Biochemist: What surface of the target does the binder cover? The target is YebG protein from Ruminobacter, possibly just one domain of it: MKRTIEVEYILKDEEGKEVARFQDIEEARKYDRMLDAADGIFSLFSSIKELDGVKENIKDEISFQIARHSEEIMEILGRISSRKKSSKKKAEAETAEASEKTPSEQ

The starting design is this minibinder: QRRRARERYRRGYAAYRARRRARGGRGLRLREPHMLIFISPDASAAEVYRAVREARRNGAELYLRDGDRVRRLSPEEFEEYARRLERQ

Modelled complex:
């Protein structure tokens, strides 16, 4: 069976120029969110004085690559938080257990 | 081919980023994805009417695509096209 209707989604800049094209709207939206994240990361780098000597185009490329690989980056960064999550979960379990172990007496 | 596509993508992105930063981020955001609908000459009148309705709802551009030949038509032009199909 041959498709008679096909749909594509394009992302355009404000000047109307095509930036990217997708067949799935969610991929287009994910790409747009990735660009917003890259902007945020670039802004962060611009606020770090130790990076003032780094060329703008290098900061831009690094920001883009971090945003593009965001899932892997978040997994790596999650190693910083993993001990904290474990502690919070343990504390909640201990609190619940302690509550259950103090039954009232006559 | 893949390598050239990657390089064009990076250059386009860098230029867009530079323009966006120069404007403080406002006024050069990517818009909501713009929908394009490609209609085959084999499409039925019912399919064409449905595509036109979807195009009006979403603000999509409508195209007649026959292999490598692509021609943009307005919703009104596609409705007339569909009426001609019904007369066959």
């Amino acid at each position: 069976m041959k498709r008679t209707i096909e749909v594509e989604y394009i992302l355009k800049d404000e000047e109307g120029k095509e930036v990217a094209r997708f067949q799935d709207i969610e991929e287009a939206r994910k790409y747009d969110r990735m660009l917003d994240a890259a902007d945020g990361i670039f802004s962060l780098f611009s606020s770090i004085k130790e990076l003032d000597g780094v060329k703008e185009n290098i900061k831009d490329e690094i920001s883009f690559q971090i945003a593009r690989h965001s899932e892997e980056i978040m997994e790596i960064l999650g190693r910083i938080s993993s001990r904290k999550k474990s502690s919070k979960k343990k504390a909640e379990a201990e609190t619940a257990e302690a509550s259950e172990k103090t039954p009232s007496e006559q | 081919q893949r390598r050239r596509a990657r390089e064009r993508y990076r250059r386009g992105y860098a230029a867009y980023r530079a323009r966006r930063r120069a404007r403080g981020g406002r006024g050069l955001r990517l818009r909501e994805p713009h929908m394009l609908i490609f209609i085959s000459p084999d499409a039925s009148a019912a399919e064409v009417y449905r595509a036109v309705r979807e195009a009006r709802r979403n603000g999509a551009e409508l195209y007649l695509r026959d292999g490598d030949r692509v021609r943009r038509l307005s919703p009104e032009e596609f409705e007339e096209y569909a009426r001609r199909l019904e007369r066959q």

Structural biologist: It covers an exposed strand edge and the neighbouring helices. The binder's first strand pairs with the target around Glu6 to Ile10, while its first helix lies across target Tyr31, Leu35 and Phe64, near acidic Asp39 and Asp60. All structures and binding outcomes here are computed predictions, not measurements. Each step mutates the template, meaning the best binder so far.

Biochemist: Take R23K, P33W and I39Q. Arg23 pairs with target Glu14, Pro33 rests against target Tyr9, Leu11 and Ala28, and Ile39 against target Ile5. Do they improve the fit?

Structural biologist: No, predicted binding worsens greatly, and the binder cannot be placed reliably. Tryptophan may crowd proline's niche, and polar glutamine may suit Ile5 poorly, but neither is tested alone.

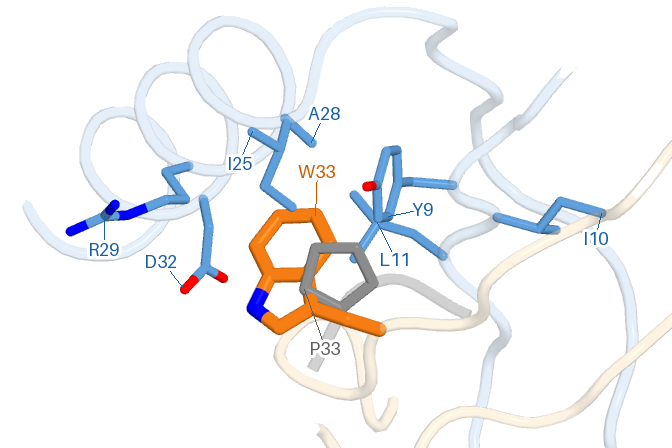
P33W near target Tyr9, Leu11 and Ala28, with the old side chain gray, the new one orange and target residues blue. In every panel, a dashed line is a polar contact in that particular model; the discussion ignores those that don't recur across predictions.

Biochemist: Next are R6E and S40A. Arg6 has no lasting contact, and Ser40 lies against target Thr4, bonded backbone to backbone. Is the target bound more firmly?

Structural biologist: Yes, more firmly in the prediction, so this becomes the template. Binder Glu6 forms a salt bridge with target Arg68, while Ala40 keeps serine's contacts. Replacing repulsion with attraction is a plausible reason, though the mutations come together.

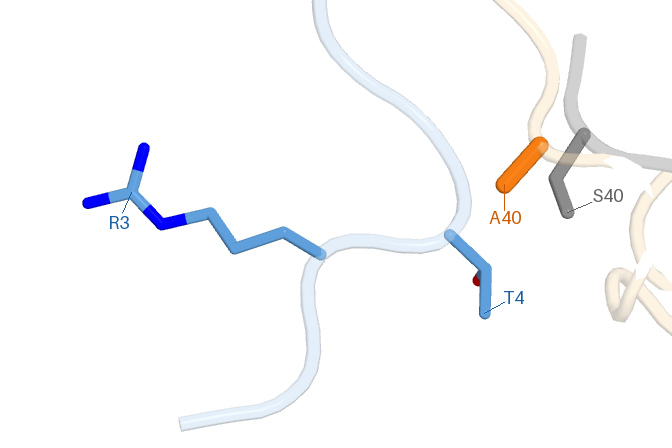
S40A beside target Arg3 and Thr4.

Biochemist: Would E6Q and I39S, at that Arg68 bridge and the contact with target Ile5, make binding worse or better?

Structural biologist: Much worse, as modelled, with no dependable docking arrangement. Glutamine lacks the charge and serine the hydrophobic bulk, so either could be responsible.

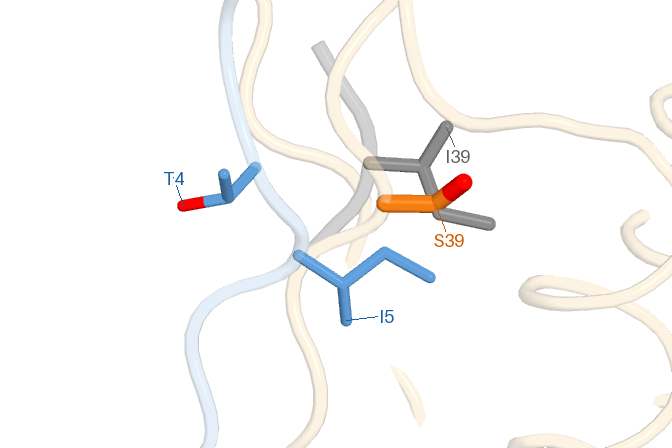
I39S beside target Thr4 and Ile5.

Biochemist: With G27A and H34Q, Gly27 grazes target Asp39 and His34 pairs its backbone with target Ile10. Does this variant hold on more tightly?

Structural biologist: The prediction says yes, and both mutations carry forward. Gln34 keeps the pairing and also leans on target Lys12, while Ala27 still only brushes Asp39. The added contact may help, or alanine may steady the loop.

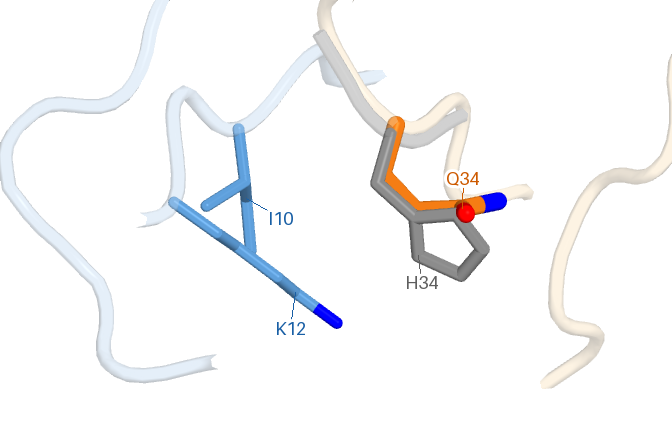
H34Q beside target Ile10 and Lys12.

Biochemist: Consider Y16R and L36K. Tyr16 contacts target Val19 and Leu35 and hydrogen-bonds to Asp39; Leu36 pairs with target Glu8 and covers Ile10. Is affinity lost?

Structural biologist: Yes, predicted affinity falls sharply, and the binder shifts. Arg16 finds no stable partner, and Lys36 keeps its strand contacts but brings positive charge near target Arg21. Lost aromatic packing and repulsion probably both matter.

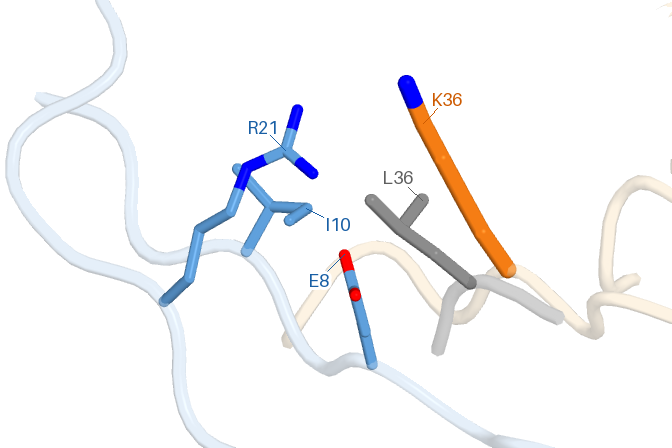
L36K near target Glu8, Ile10 and Arg21.

Biochemist: Do R23F and E47S raise, lower or preserve binding? Arg23 bridges to target Glu14; Glu47 hydrogen-bonds to target Thr4 and touches Ile5.

Structural biologist: They lower it in the model. Phe23 lies against target Glu15, and Ser47 retains only Ile5. Both polar links go, as does binder Tyr16's hold on target Asp39, but the cost cannot be assigned to any one loss.

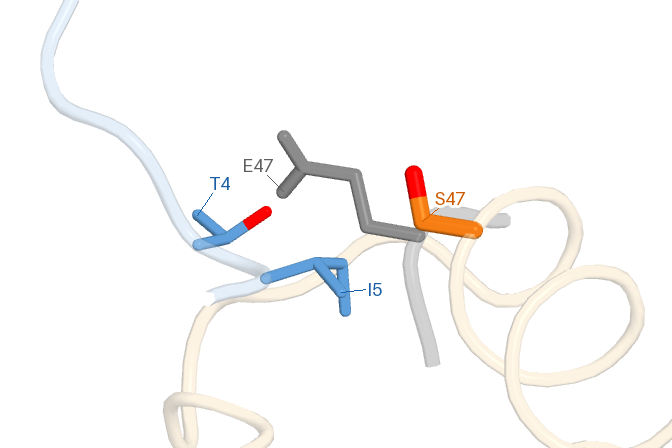
E47S beside target Thr4 and Ile5.

Biochemist: Now Y9V, E32A and F38R. Tyr9 nestles among target Phe22, Tyr31, Met34 and Arg68, Glu32 pairs with target Arg29, and Phe38 lies over target Glu6 and Glu8. Does the fit improve?

Structural biologist: No, predicted binding worsens. Val9 touches target Phe64 and Arg68 instead, and Ala32 loses the bridge. Arg38 gains one with target Glu8 but approaches like-charged Arg21, so its benefit may be offset.

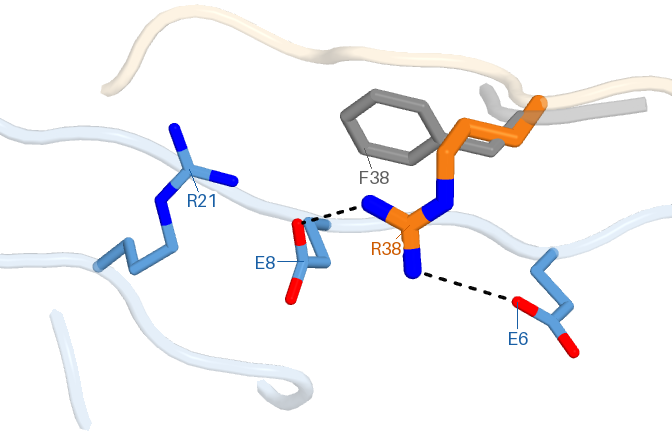
F38R near target Glu6, Glu8 and Arg21.

Biochemist: I'm curious about E6K and R17Y. Glu6 pairs with target Arg68, and Arg17 with target Asp39 and Asp60. Is binding firmer?

Structural biologist: No, it is predicted to be far weaker. Neither new residue keeps a consistent contact, and other contacts along the binder's helix disappear. Charge matching seems to help hold that helix down.

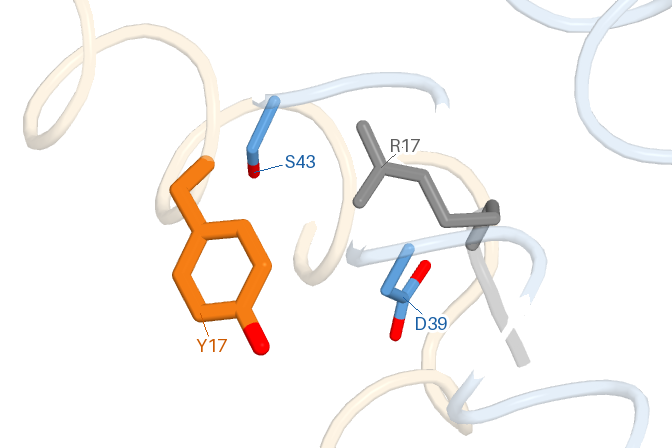
R17Y near target Asp39 and Ser43, with the old binder laid onto the new pose.

Biochemist: Would R17M, L30Q and P33A be worse or better? Arg17 has those aspartate partners, Leu30 touches target Leu11, Asp13 and Asp32, and Pro33 sits among target Leu11, Ile25, Ala28 and Arg29.

Structural biologist: Worse, by prediction. Met17 merely skims target Asp39, Gln30 disengages, and Ala33 makes only glancing contacts. Losing charge and hydrophobic filling together is the likely cause.

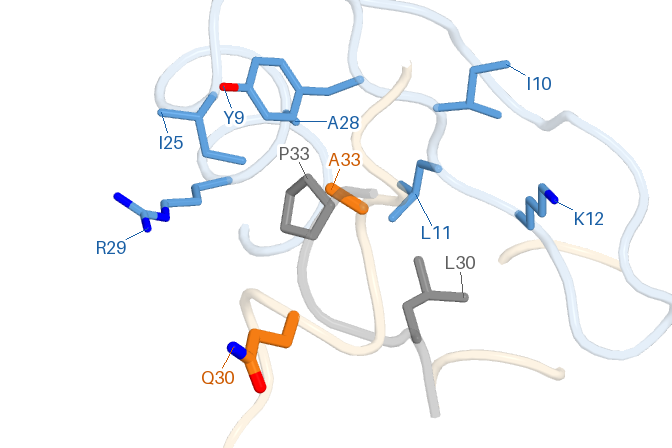
P33A and L30Q near target Leu11, Ile25, Ala28 and Arg29.

Biochemist: What about Y13M, A15N and A22E? Tyr13 contacts target Tyr31, Leu35, Ala38, Asp60 and Phe64, while neither alanine has a regular partner. Is the hold tighter?

Structural biologist: Yes, as computed, making this the template. Met13 keeps Tyr31 and Phe64, Asn15 lies against target Val19 and hydrogen-bonds to its backbone, and Glu22 grazes target Lys17. Binder Tyr16 also reaches Phe64. The new bond and repacking may both contribute.

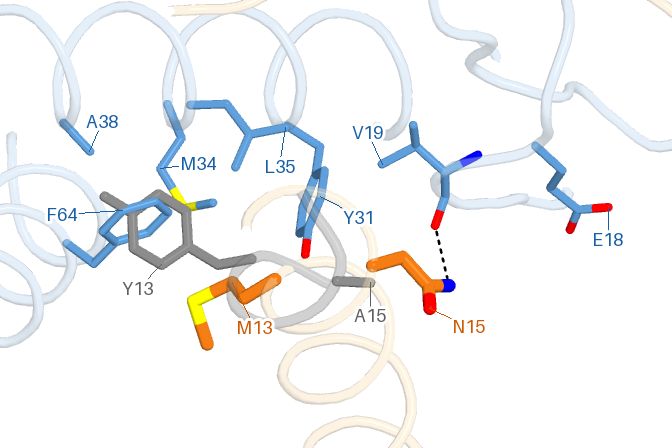
Y13M and A15N near target Val19, Tyr31, Leu35 and Phe64.

Biochemist: Do Y16A and E32H lose affinity? Tyr16 now spans target Val19, Leu35, Asp39 and Phe64, and Glu32 pairs with target Arg29.

Structural biologist: Yes, a great deal of predicted affinity. Neither replacement stays in touch with the target. Both Tyr16 replacements accompany large losses, suggesting that its ring anchors the helix, though each has a companion mutation.

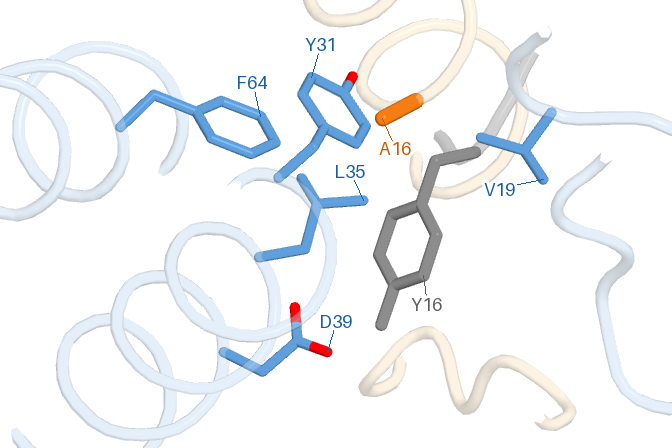
Y16A near target Val19, Leu35, Asp39 and Phe64.

Biochemist: Tell me how Q34S and I39Y affect binding. Gln34 engages target Ile10 and Lys12, and Ile39 meets target Ile5.

Structural biologist: They lower it drastically in the model. Ser34 loses Lys12 but keeps the backbone bond, and Tyr39 still touches Ile5. Such small contact changes don't explain the drop; tyrosine may simply fit badly.

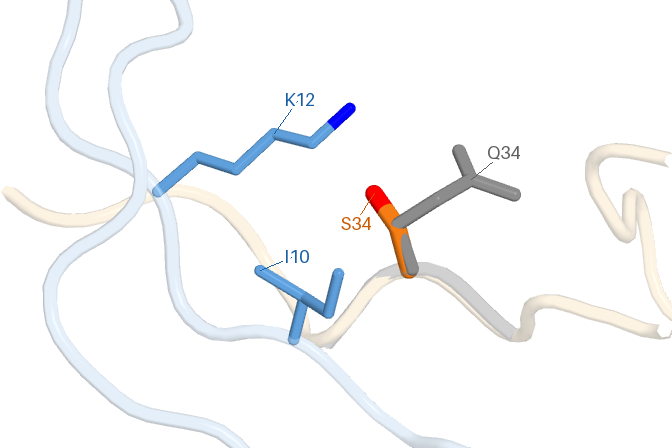
Q34S beside target Ile10 and Lys12.

Biochemist: Do A18E, E47D and E54M improve complementarity? Of the old residues, only Glu47 has steady contacts, with target Thr4 and Ile5.

Structural biologist: No, predicted binding is essentially unchanged, so the template stays. Glu18 remains unengaged, Met54 brushes target Val7, and Asp47 keeps Ile5 but loses the Thr4 hydrogen bond. That bond appears dispensable, so its loss alone probably doesn't explain the serine variant.

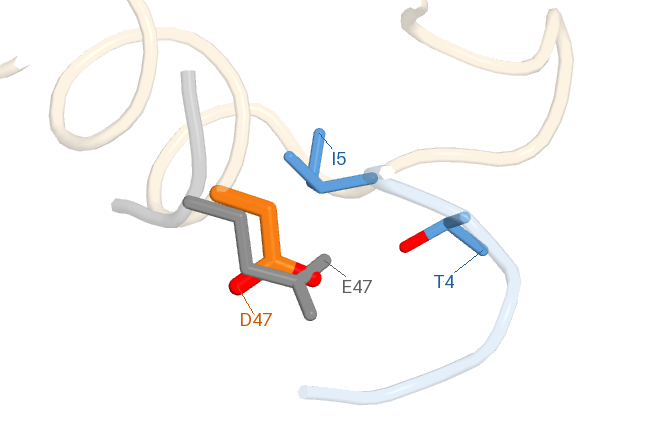
E47D beside target Thr4 and Ile5.

Biochemist: With R23L and L36I, Arg23 currently pairs with target Glu14 and Glu15, and Leu36 with target Glu8 and Ile10. Is the target held more firmly?

Structural biologist: No, about as firmly in the prediction, and neither is kept. Leu23 only grazes Glu15, while Ile36 reproduces leucine's contacts. Arg23's bridges seem optional, perhaps because exposed charges are well solvated anyway.

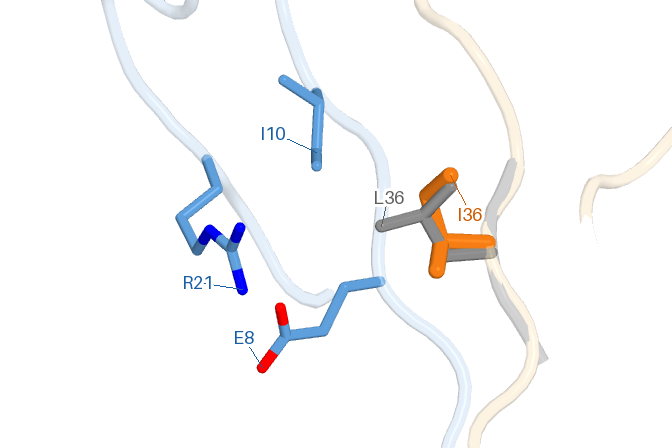
L36I near target Glu8, Ile10 and Arg21.

Biochemist: Would R23N, F38L and R57E be worse or better? Arg23 has those glutamate partners, Phe38 covers target Glu6 and Glu8, and Arg57 has no steady contact.

Structural biologist: Neither, as modelled, so the template stands. Asn23 and Glu57 sit free of the target. Leu38 keeps the backbone bond to Glu6 and side-chain contact with Glu8, which apparently suffices.

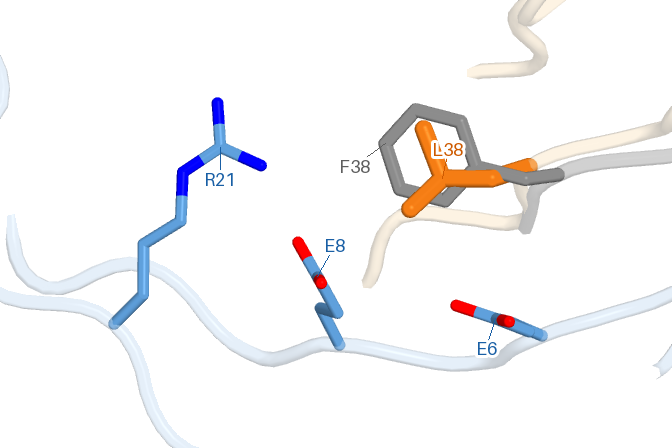
F38L near target Glu6, Glu8 and Arg21.

Biochemist: And F38L with I39V, where Phe38 lies over those same glutamates and Ile39 against target Ile5? Does the grip tighten?

Structural biologist: Seemingly not; the predicted grip stays similar, and the template is retained. Leu38 behaves as before, and Val39 still meets Ile5. Valine preserves isoleucine's branched hydrophobic character, which probably separates it from glutamine, serine and tyrosine.

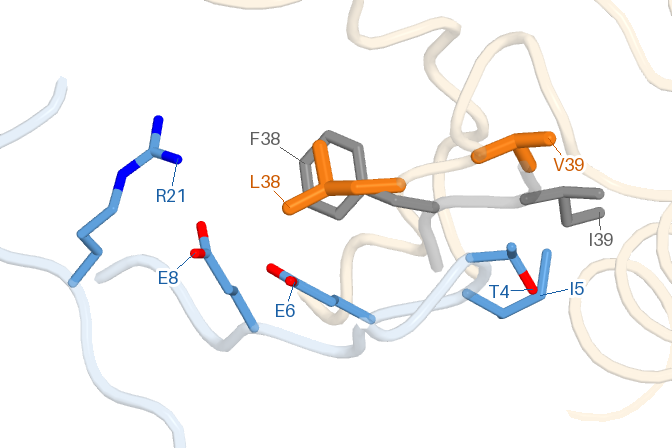
F38L and I39V near target Ile5, Glu6 and Glu8.

Biochemist: Which design is best overall?

Structural biologist: The one carrying R6E, Y13M, A15N, A22E, G27A, H34Q and S40A. It is predicted to bind far better than the start, with a confidently modelled interface: QRRRAEERYRRGMANYRARRRERGGRALRLREPQMLIFIAPDASAAEVYRAVREARRNGAELYLRDGDRVRRLSPEEFEEYARRLERQ

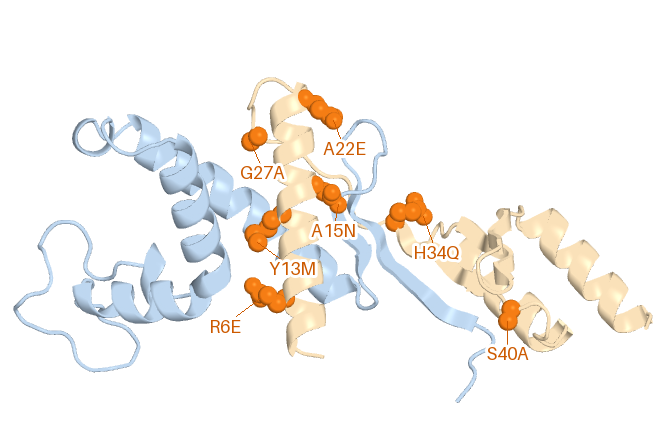
The final complex, with the target pale blue, the binder pale orange and side chains that differ from the start as orange spheres.

Biochemist: So what does this target want from a binder?

Structural biologist: The predictions favor a paired strand and an anchored helix, although every step combines mutations, so individual roles are inferred. Along the binder's strand, they favor Gln34 beside target Lys12, leucine or isoleucine at 36, phenylalanine or leucine at 38, and isoleucine or valine at 39 against target Ile5. In the preceding loop, Leu30 and Pro33 cover target Leu11, and Glu32 meets target Arg29.

On the binder's helix, they favor Tyr9 against target Tyr31, Met13 and Tyr16 against target Phe64, and Asn15 at target Val19. Glu6 should face target Arg68, and Arg17 the acidic patch around target Asp60. Binder positions 23 and 47 appear more forgiving. Avoid positive charge near target Arg21 or Arg68, polar or bulky residues at binder position 39, large changes in size at Pro33, and removal of the Tyr16 ring.